# Mutating a nanobody against an archaeal DUF424 protein

An arginine in a target loop draws hydrogen bonds from both the CDR1 loop and the framework of the starting binder. The target is a DUF424 domain-containing protein from a Thermoprotei archaeon, and the binder is a 125-residue nanobody. All structures and binding effects described here are inferred by computation rather than measured.

Target sequence: MKNMCYVKVHEVRGEVVVSICDADLLGKKFKQGNIVIDFSSSFFGGKLMEIDQALALLEAATIASLFGENVINRAIEKGLLSKDAPIKVAGIPHVQLIR

Starting nanobody: QVQLVESGGGSVQAGGSLRLSCAASGYTRRLLLRGWFRQAPGKEREGVAALNVVNGNTYYADSVKGRFTVSLDNAKNTVYLQMNSLKPEDTALYYCAAGQNAGIVSIDPSFYQYWGQGTQVTVSA

Computed backbone of the complex, before any changes:
């Protein structure tokens, strides 16, 4: 689902960490060299929602971790990220936002 | 400012065990990625183990998998490296490190902003 993502909110050490990943990434694991991304339920397996709805949650986040072409491209379209902000981590577009 | 201080290094015979500690102090709230690295004389620094503080996910270099375990004591703000079945090739200066990325585990040093001074581990045959 190109417009859907998984969102999980973590409260850790006084931070509000919001993880958002493209829906099709959940349950997959990617490795490139010494880098591993595990799209496991423990970090990413929150609620399935539309990307625009998920991006609205960023206002409450102190740290946001975004993964996937669909989430990242939509965030750029909405002016939440510059087009130069994303990096590739094990082949997956990624941005971490820290307020 | 953040400080990371390693301890627990020493000399041990092959087959033995050691437990390294890494105490963190200062502004540590956002140190959500923790790692251990090592460097032997004449070699490049290599990643050993990593831990994501948010969900406890870990990753190990193939050379130590099954023998080393990384863990966190949140109350003490201390990360441990339990090293079992030690081999002479594990001899190195061991560094702890901390980074801010919340979504990955990695033994790539580019994800780590803070580094300790290191503790020596020597494993004799």
């Amino acid at each position: 689902m190109k417009n859907m993502c998984y969102v999980k909110v973590h409260e850790v050490r006084g931070e509000v960490v919001v993880s958002i990943c493209d829906a099709d990434l959940l349950g997959k694991k990617f490795k490139q060299g010494n880098i591993v991304i595990d799209f496991s339920s423990s970090f990413f397996g929150g609620k399935l929602m539309e990307i625009d709805q998920a991006l609205a949650l960023l206002e409450a986040a102190t740290i946001a971790s975004l993964f996937g072409e669909n989430v990242i491209n939509r965030a750029i379209e909405k002016g939440l990220l510059s087009k130069d902000a994303p990096i590739k981590v094990a082949g997956i577009p990624h941005v971490q936002l820290i307020r | 400012q953040v400080q990371l201080v390693e301890s627990g290094g020493g000399s041990v015979q092959a087959g033995g065990s050691l437990r390294l500690s890494c105490a963190a102090s200062g502004y540590t709230r956002r140190l959500l990625l923790r790692g251990w690295f090592r460097q032997a004389p004449g070699k490049e620094r290599e990643g050993v183990a990593a831990l994501n503080v948010v969900n406890g996910n870990t990753y190990y270099a193939d050379s130590v998998k099954g023998r080393f375990t990384v863990s966190l004591d949140n109350a003490k703000n201390t990360v441990y490296l339990q090293m079992n079945s030690l081999k002479p090739e594990d001899t190195a200066l061991y560094y702890c490190a901390a980074g801010q990325n919340a979504g990955i585990v990695s033994i790539d040093p580019s994800f780590y902003q803070y580094w300790g001074q290191g503790t020596q581990v020597t494993v004799s045959a």

Numbering is sequential along each chain, with no antibody scheme. The binder's CDR1 meets that arginine, target Arg13, and nearby Glu15. CDR2 reaches target Phe43, while CDR3 pairs its backbone with target Asn34 and Val36. Each mutant is made from, and compared with, the template: the best design so far.

## G103F

Is this binder improved by G103F? It appears not; predicted binding hardly changes, and the template stays.

Gly103 in CDR3 only grazes the target, whereas phenylalanine rests against target His10, Val17, Ser19, Phe44, Ser65 and Phe67. However, binder Val54 loses target His10 and Phe43, and binder Tyr59 loses its hydrogen bond to target Lys31. These losses may offset the new packing.

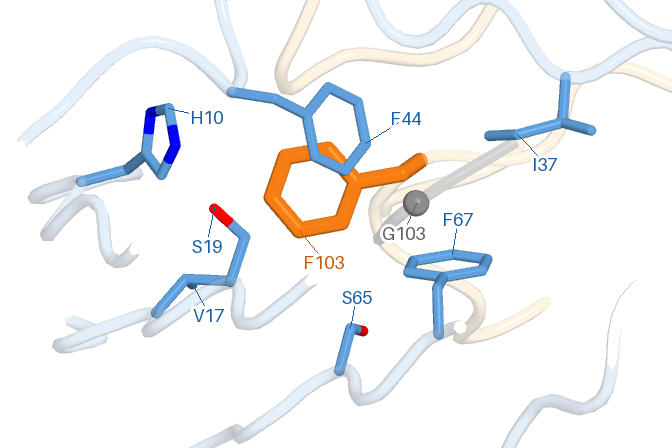
G103F, with the old side chain gray, the new one orange, and target residues including His10, Phe44 and Phe67 blue. Throughout, dashed lines are the polar contacts of just the one model drawn; the description keeps to bonds found in a majority of the models.

## Y59N

What does Y59N do to the strength of the complex? Nothing notable is predicted, and the mutation is dropped.

Tyr59 in CDR2 hydrogen-bonds to target Lys31 and lies against Lys31 and Val36. The smaller asparagine keeps only the Val36 contact, which suggests that the link to Lys31 contributes little in this template.

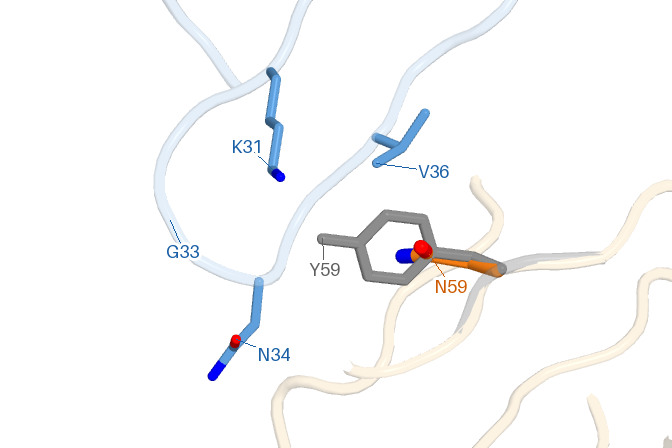
Y59N beside target Lys31, Asn34 and Val36.

## S106I

Is binding increased, decreased or unchanged by S106I? Essentially unchanged in the prediction, so serine stays.

Ser106 in CDR3 touches target Ile35 and hydrogen-bonds to the backbone of Asn34. Isoleucine retains the Ile35 contact but has no hydroxyl for the bond. Elsewhere, binder Ile104 gains target Ile37 while binder Tyr59 loses target Lys31, so gains and losses may balance.

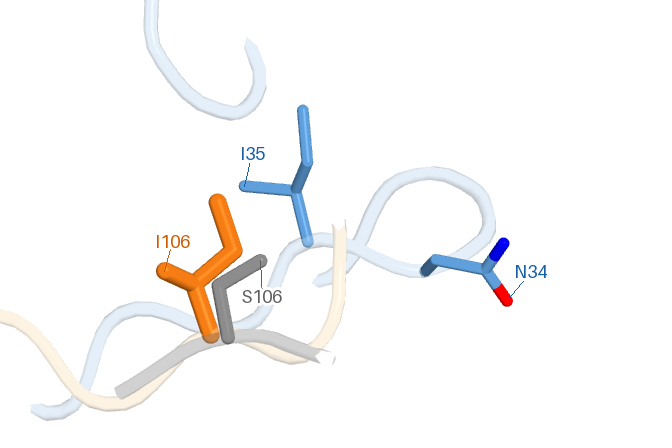
S106I beside target Asn34 and Ile35.

## G103F and I107L

In which direction do G103F and I107L together shift affinity? Upward; predicted affinity rises, and this mutant becomes the template.

Phe103 again covers the target surface around Phe44 and Phe67 that glycine scarcely reaches. Leu107, also in CDR3, keeps isoleucine's packing and backbone hydrogen bond with target Asn34, and the backbone of binder Leu31 gains a bond to target Arg13. Since G103F alone is neutral, I107L seems to matter, but whether it needs the phenylalanine is untested.

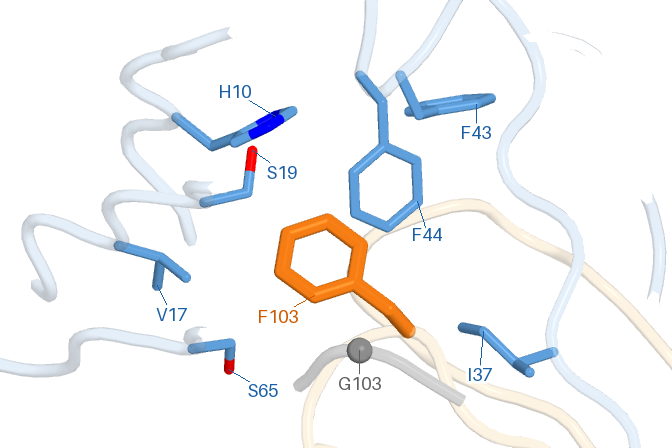
G103F among target His10, Val17, Phe43 and Phe44.

## D108E

Does D108E improve the binder? It appears so; computed binding strengthens, and Glu108 joins the template.

Asp108 in CDR3 only brushes target Asn34. Glutamate hydrogen-bonds to Asn34 and packs against both it and Ile35. The charge is the same, so the benefit probably comes from the reach of one extra methylene group.

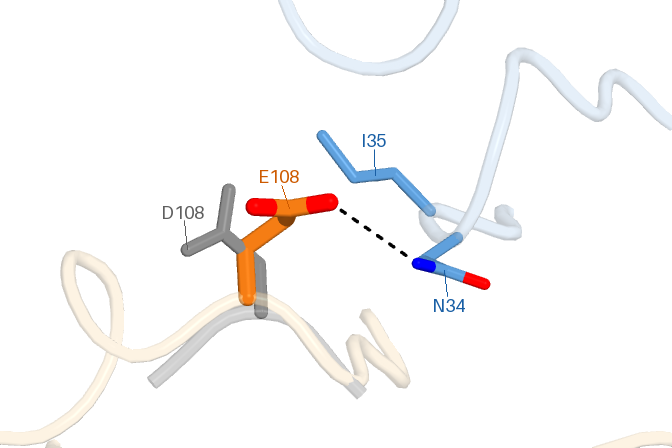
D108E next to target Asn34 and Ile35.

## L32R

What does L32R do to the strength of the complex? It is predicted to weaken it greatly, and leucine stays.

Leu32 in CDR1 lies at the edge of contact with target Val12 and Ile63. The mutant yields no reliable model of the complex, so its contacts cannot be read. A long, charged side chain may be hard to accommodate beside these nonpolar residues.

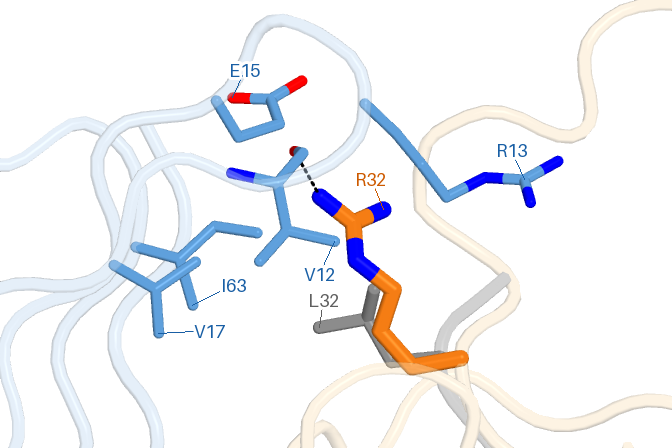
L32R with target Val12, Arg13, Glu15 and Ile63.

## R30F

Does R30F leave binding increased, decreased or unchanged? Decreased, by prediction, so the template keeps arginine.

In the template, Arg30 of CDR1 lies against target Glu15 and Ile98. Phenylalanine holds on to Ile98 and trades Glu15 for Ile63. Nonpolar packing seems a poor substitute for a positive charge near the target's glutamate.

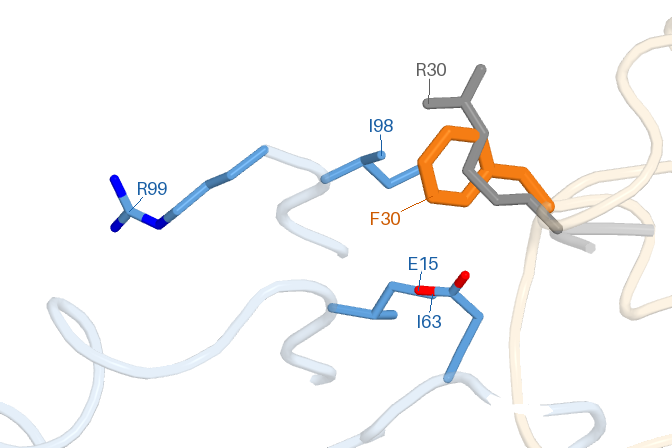
R30F among target Glu15, Ile63, Ile98 and Arg99.

## L32Q

Which way does L32Q move affinity? Downward; predicted affinity drops steeply, and the mutant is discarded.

Binder Leu32 skims target Val12 and Ile63, and glutamine is just as loosely placed against Glu15 and Ile63. Such faint contacts do not explain the loss. Leucine may instead help shape CDR1 in a way that a polar side chain cannot.

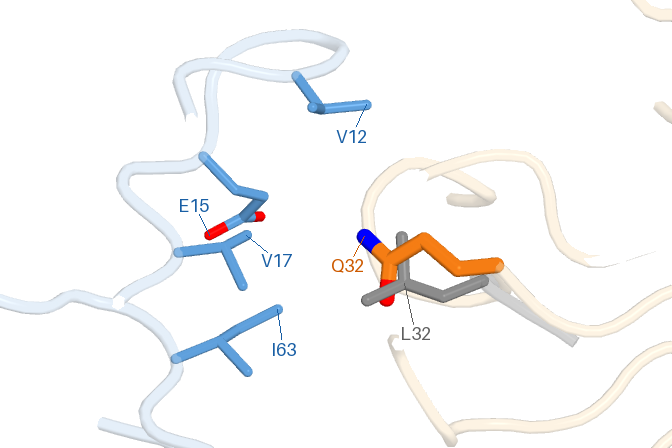
L32Q near target Val12, Glu15 and Ile63.

## N55E

Is the binder improved by N55E? It appears not; modelled binding worsens, and asparagine is retained.

Both side chains at this CDR2 position rest on target Phe43, so the contacts offer no explanation. One possibility is that a carboxylate pays more than a neutral amide for giving up water beside an aromatic ring.

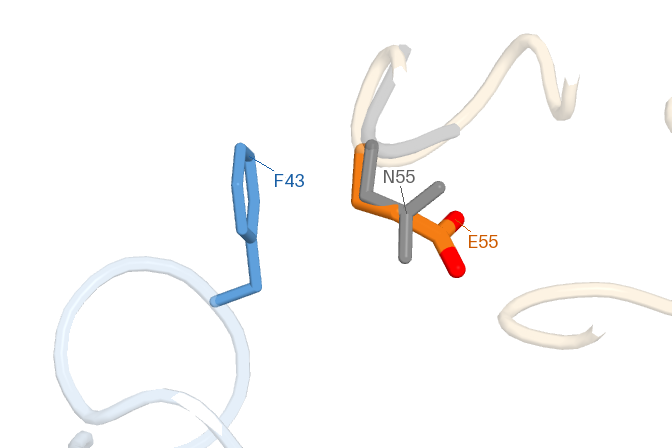
N55E beside target Phe43.

## I104Y

How does I104Y affect the strength of the complex? It weakens it sharply in the prediction, so isoleucine stays.

Ile104 in CDR3 nestles against target Phe67, Val89 and His94. Tyrosine keeps Val89 and reaches Ile37 but loses Phe67 and His94. Binder Val105 and Glu108 also lose packing with target Val36 and Ile35, respectively, suggesting that the bulky ring displaces the neighboring stretch of loop.

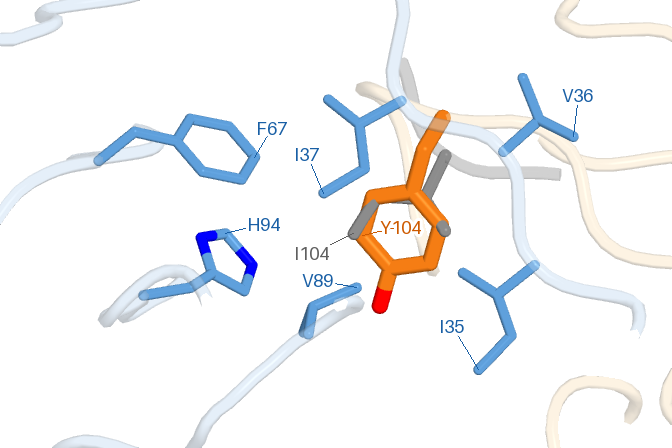
I104Y among target Ile37, Phe67, Val89 and His94.

## Y27F and L32I

Is binding increased, decreased or unchanged by Y27F with L32I? A large decrease is predicted, and neither CDR1 mutation is kept.

Removing the hydroxyl of binder Tyr27 removes its hydrogen bond to target Glu15. Isoleucine at binder position 32 keeps leucine's faint contact with target Ile63 but not with Val12. Either mutation could be responsible, although the earlier mutants suggest that position 32 is sensitive.

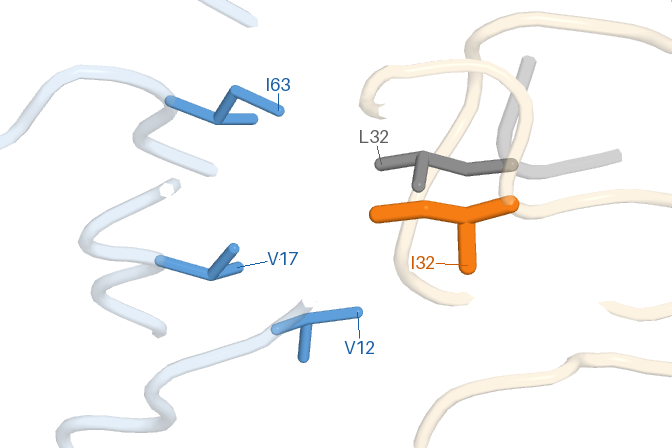
L32I near target Val12, Val17 and Ile63.

## L32Y and F103E

In which direction do L32Y and F103E shift affinity? Downward; a steep fall is expected, and the template stands.

Binder Tyr32 packs against target Val12 and Ile63 more fully than leucine does. Binder Glu103 hydrogen-bonds to target Ser19 and Ser65, but gives up the ring's contacts with His10 and Val17 and sits among Phe43, Phe44 and Phe67. Burying a charge there may cost more than the bonds repay, though the two mutations cannot be judged separately.

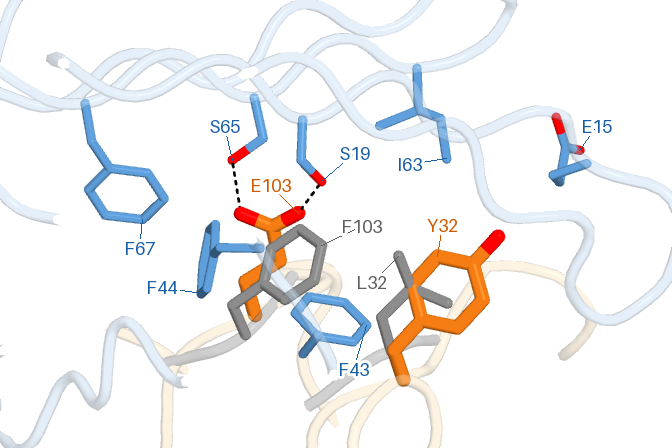
F103E and L32Y with target Ser19, Phe44, Ile63, Ser65 and Phe67.

## Q100E and A102G

Do Q100E and A102G improve the binder? It appears not; predicted binding is far worse, and both are dropped.

In CDR3, Glu100 preserves glutamine's backbone hydrogen bond to target Gln96 and its contact with Ile98. Gly102 loses alanine's backbone bond to Gln96, and binder Ile104 slips off target Phe67 and Val89. Glycine may loosen the loop, but the added charge could also contribute.

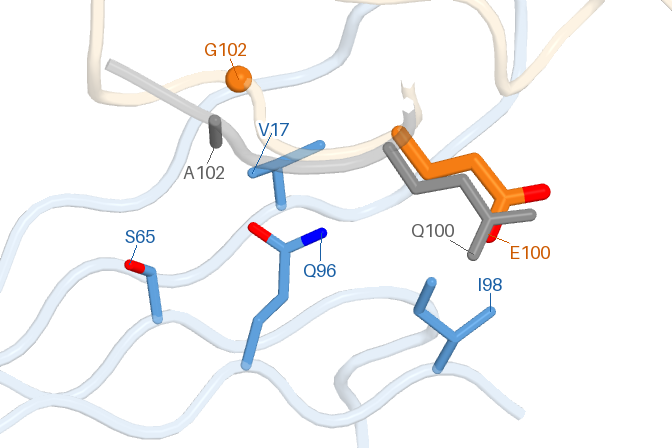
Q100E and A102G near target Gln96 and Ile98.

## F103S and S106R

What do F103S and S106R do to the strength of the complex? They are computed to weaken it severely, so neither is carried forward.

Binder Ser103 hydrogen-bonds to target Ser65 and touches Phe43 and Phe67, but lacks the ring's packing with His10, Val17, Ser19 and Phe44. Binder Arg106 leans on target Ile35, which serine only grazes in this template, and binder Tyr59 loses target Lys31. Lost aromatic packing is a plausible cause, but this pair does not isolate it.

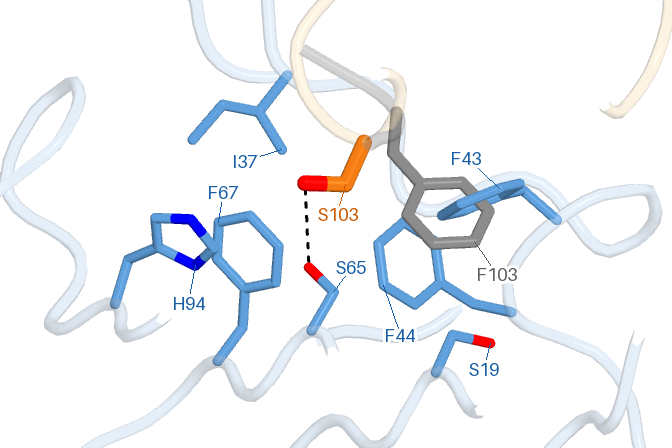
F103S among target Phe43, Phe44, Ser65 and Phe67.

## S106R

Does S106R alone leave binding increased, decreased or unchanged? Greatly decreased in the prediction, and serine remains.

Binder Ser106 lightly touches target Asn34 and Ile35, and arginine only brushes Asn34. Binder Tyr59 loses its hold on target Lys31 and Asn34. As isoleucine is tolerated here in the starting design, arginine's length or charge may be the trouble. S106R could therefore account for the preceding result without F103S.

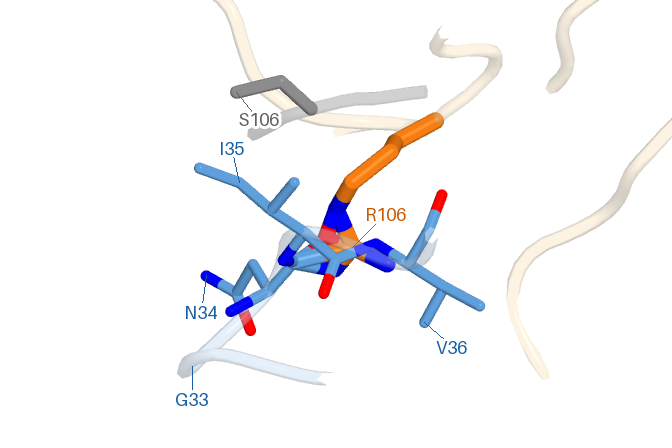
S106R beside target Gly33, Asn34, Ile35 and Val36.

## N52L

Which way does N52L shift affinity? Upward; affinity is predicted to rise, and the mutant becomes the template.

Asn52 in CDR2 has no lasting contact with the target, whereas leucine settles against target Phe43. Binder Val54 and Phe103 now meet that ring too, and binder Ile104 gains target Ile37. Leucine seems to complete a hydrophobic cluster that brings CDR2 and CDR3 together around Phe43.

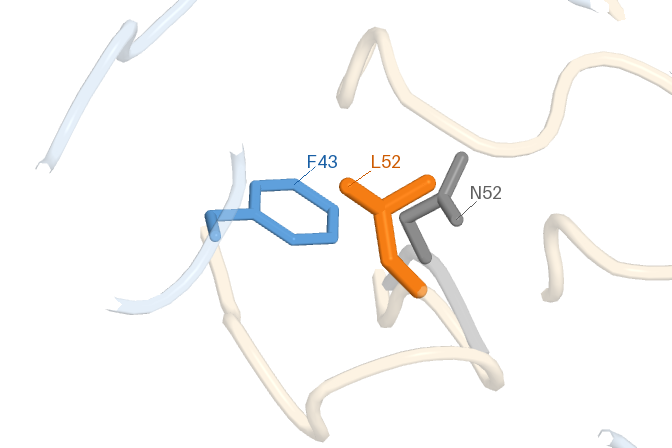
N52L beside target Phe43.

## N52L, G103F, I107L and D108E together

The best design overall carries these four mutations. It is predicted to bind far better than the starting nanobody, and its interface is modelled with confidence.

Final nanobody: QVQLVESGGGSVQAGGSLRLSCAASGYTRRLLLRGWFRQAPGKEREGVAALLVVNGNTYYADSVKGRFTVSLDNAKNTVYLQMNSLKPEDTALYYCAAGQNAFIVSLEPSFYQYWGQGTQVTVSA

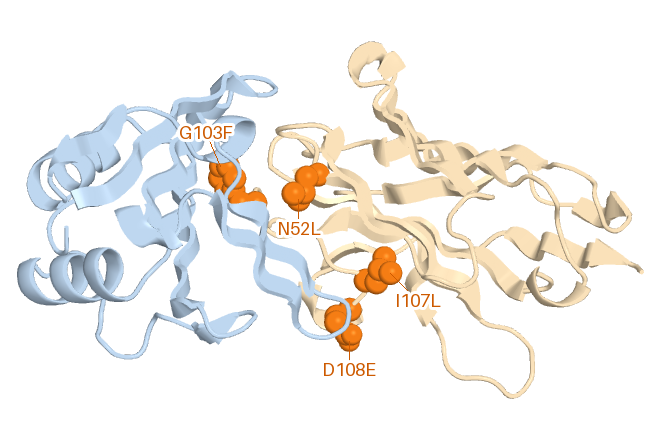
The whole final complex, with the target pale blue, the binder pale orange, and the side chains that differ from the start as orange spheres.

## What this target wants from a binder

The predictions favor a nonpolar core on the target's aromatic patch. Binder Phe103 spans target Phe43, Phe44 and Phe67, with aliphatic Leu52 and Val54 against Phe43 and Ile104 against Phe67, Val89 and His94.

Around that core, they favor well-placed polar contacts. CDR3 bonds through its backbone to target Asn34, Val36 and Gln96, and binder Glu108 is long enough to reach Asn34 with its side chain. In CDR1, the backbone engages target Arg13, while Arg29 and Arg30 form salt bridges with target Glu15 in the final model.

The predictions disfavor tyrosine at binder position 104, arginine at 106 and the Q100E and A102G pair, and less severely phenylalanine at 30 and glutamate at 55. They also favor leaving binder Leu32 alone: it makes little contact with the target, yet every mutant that replaces it is predicted to bind far worse.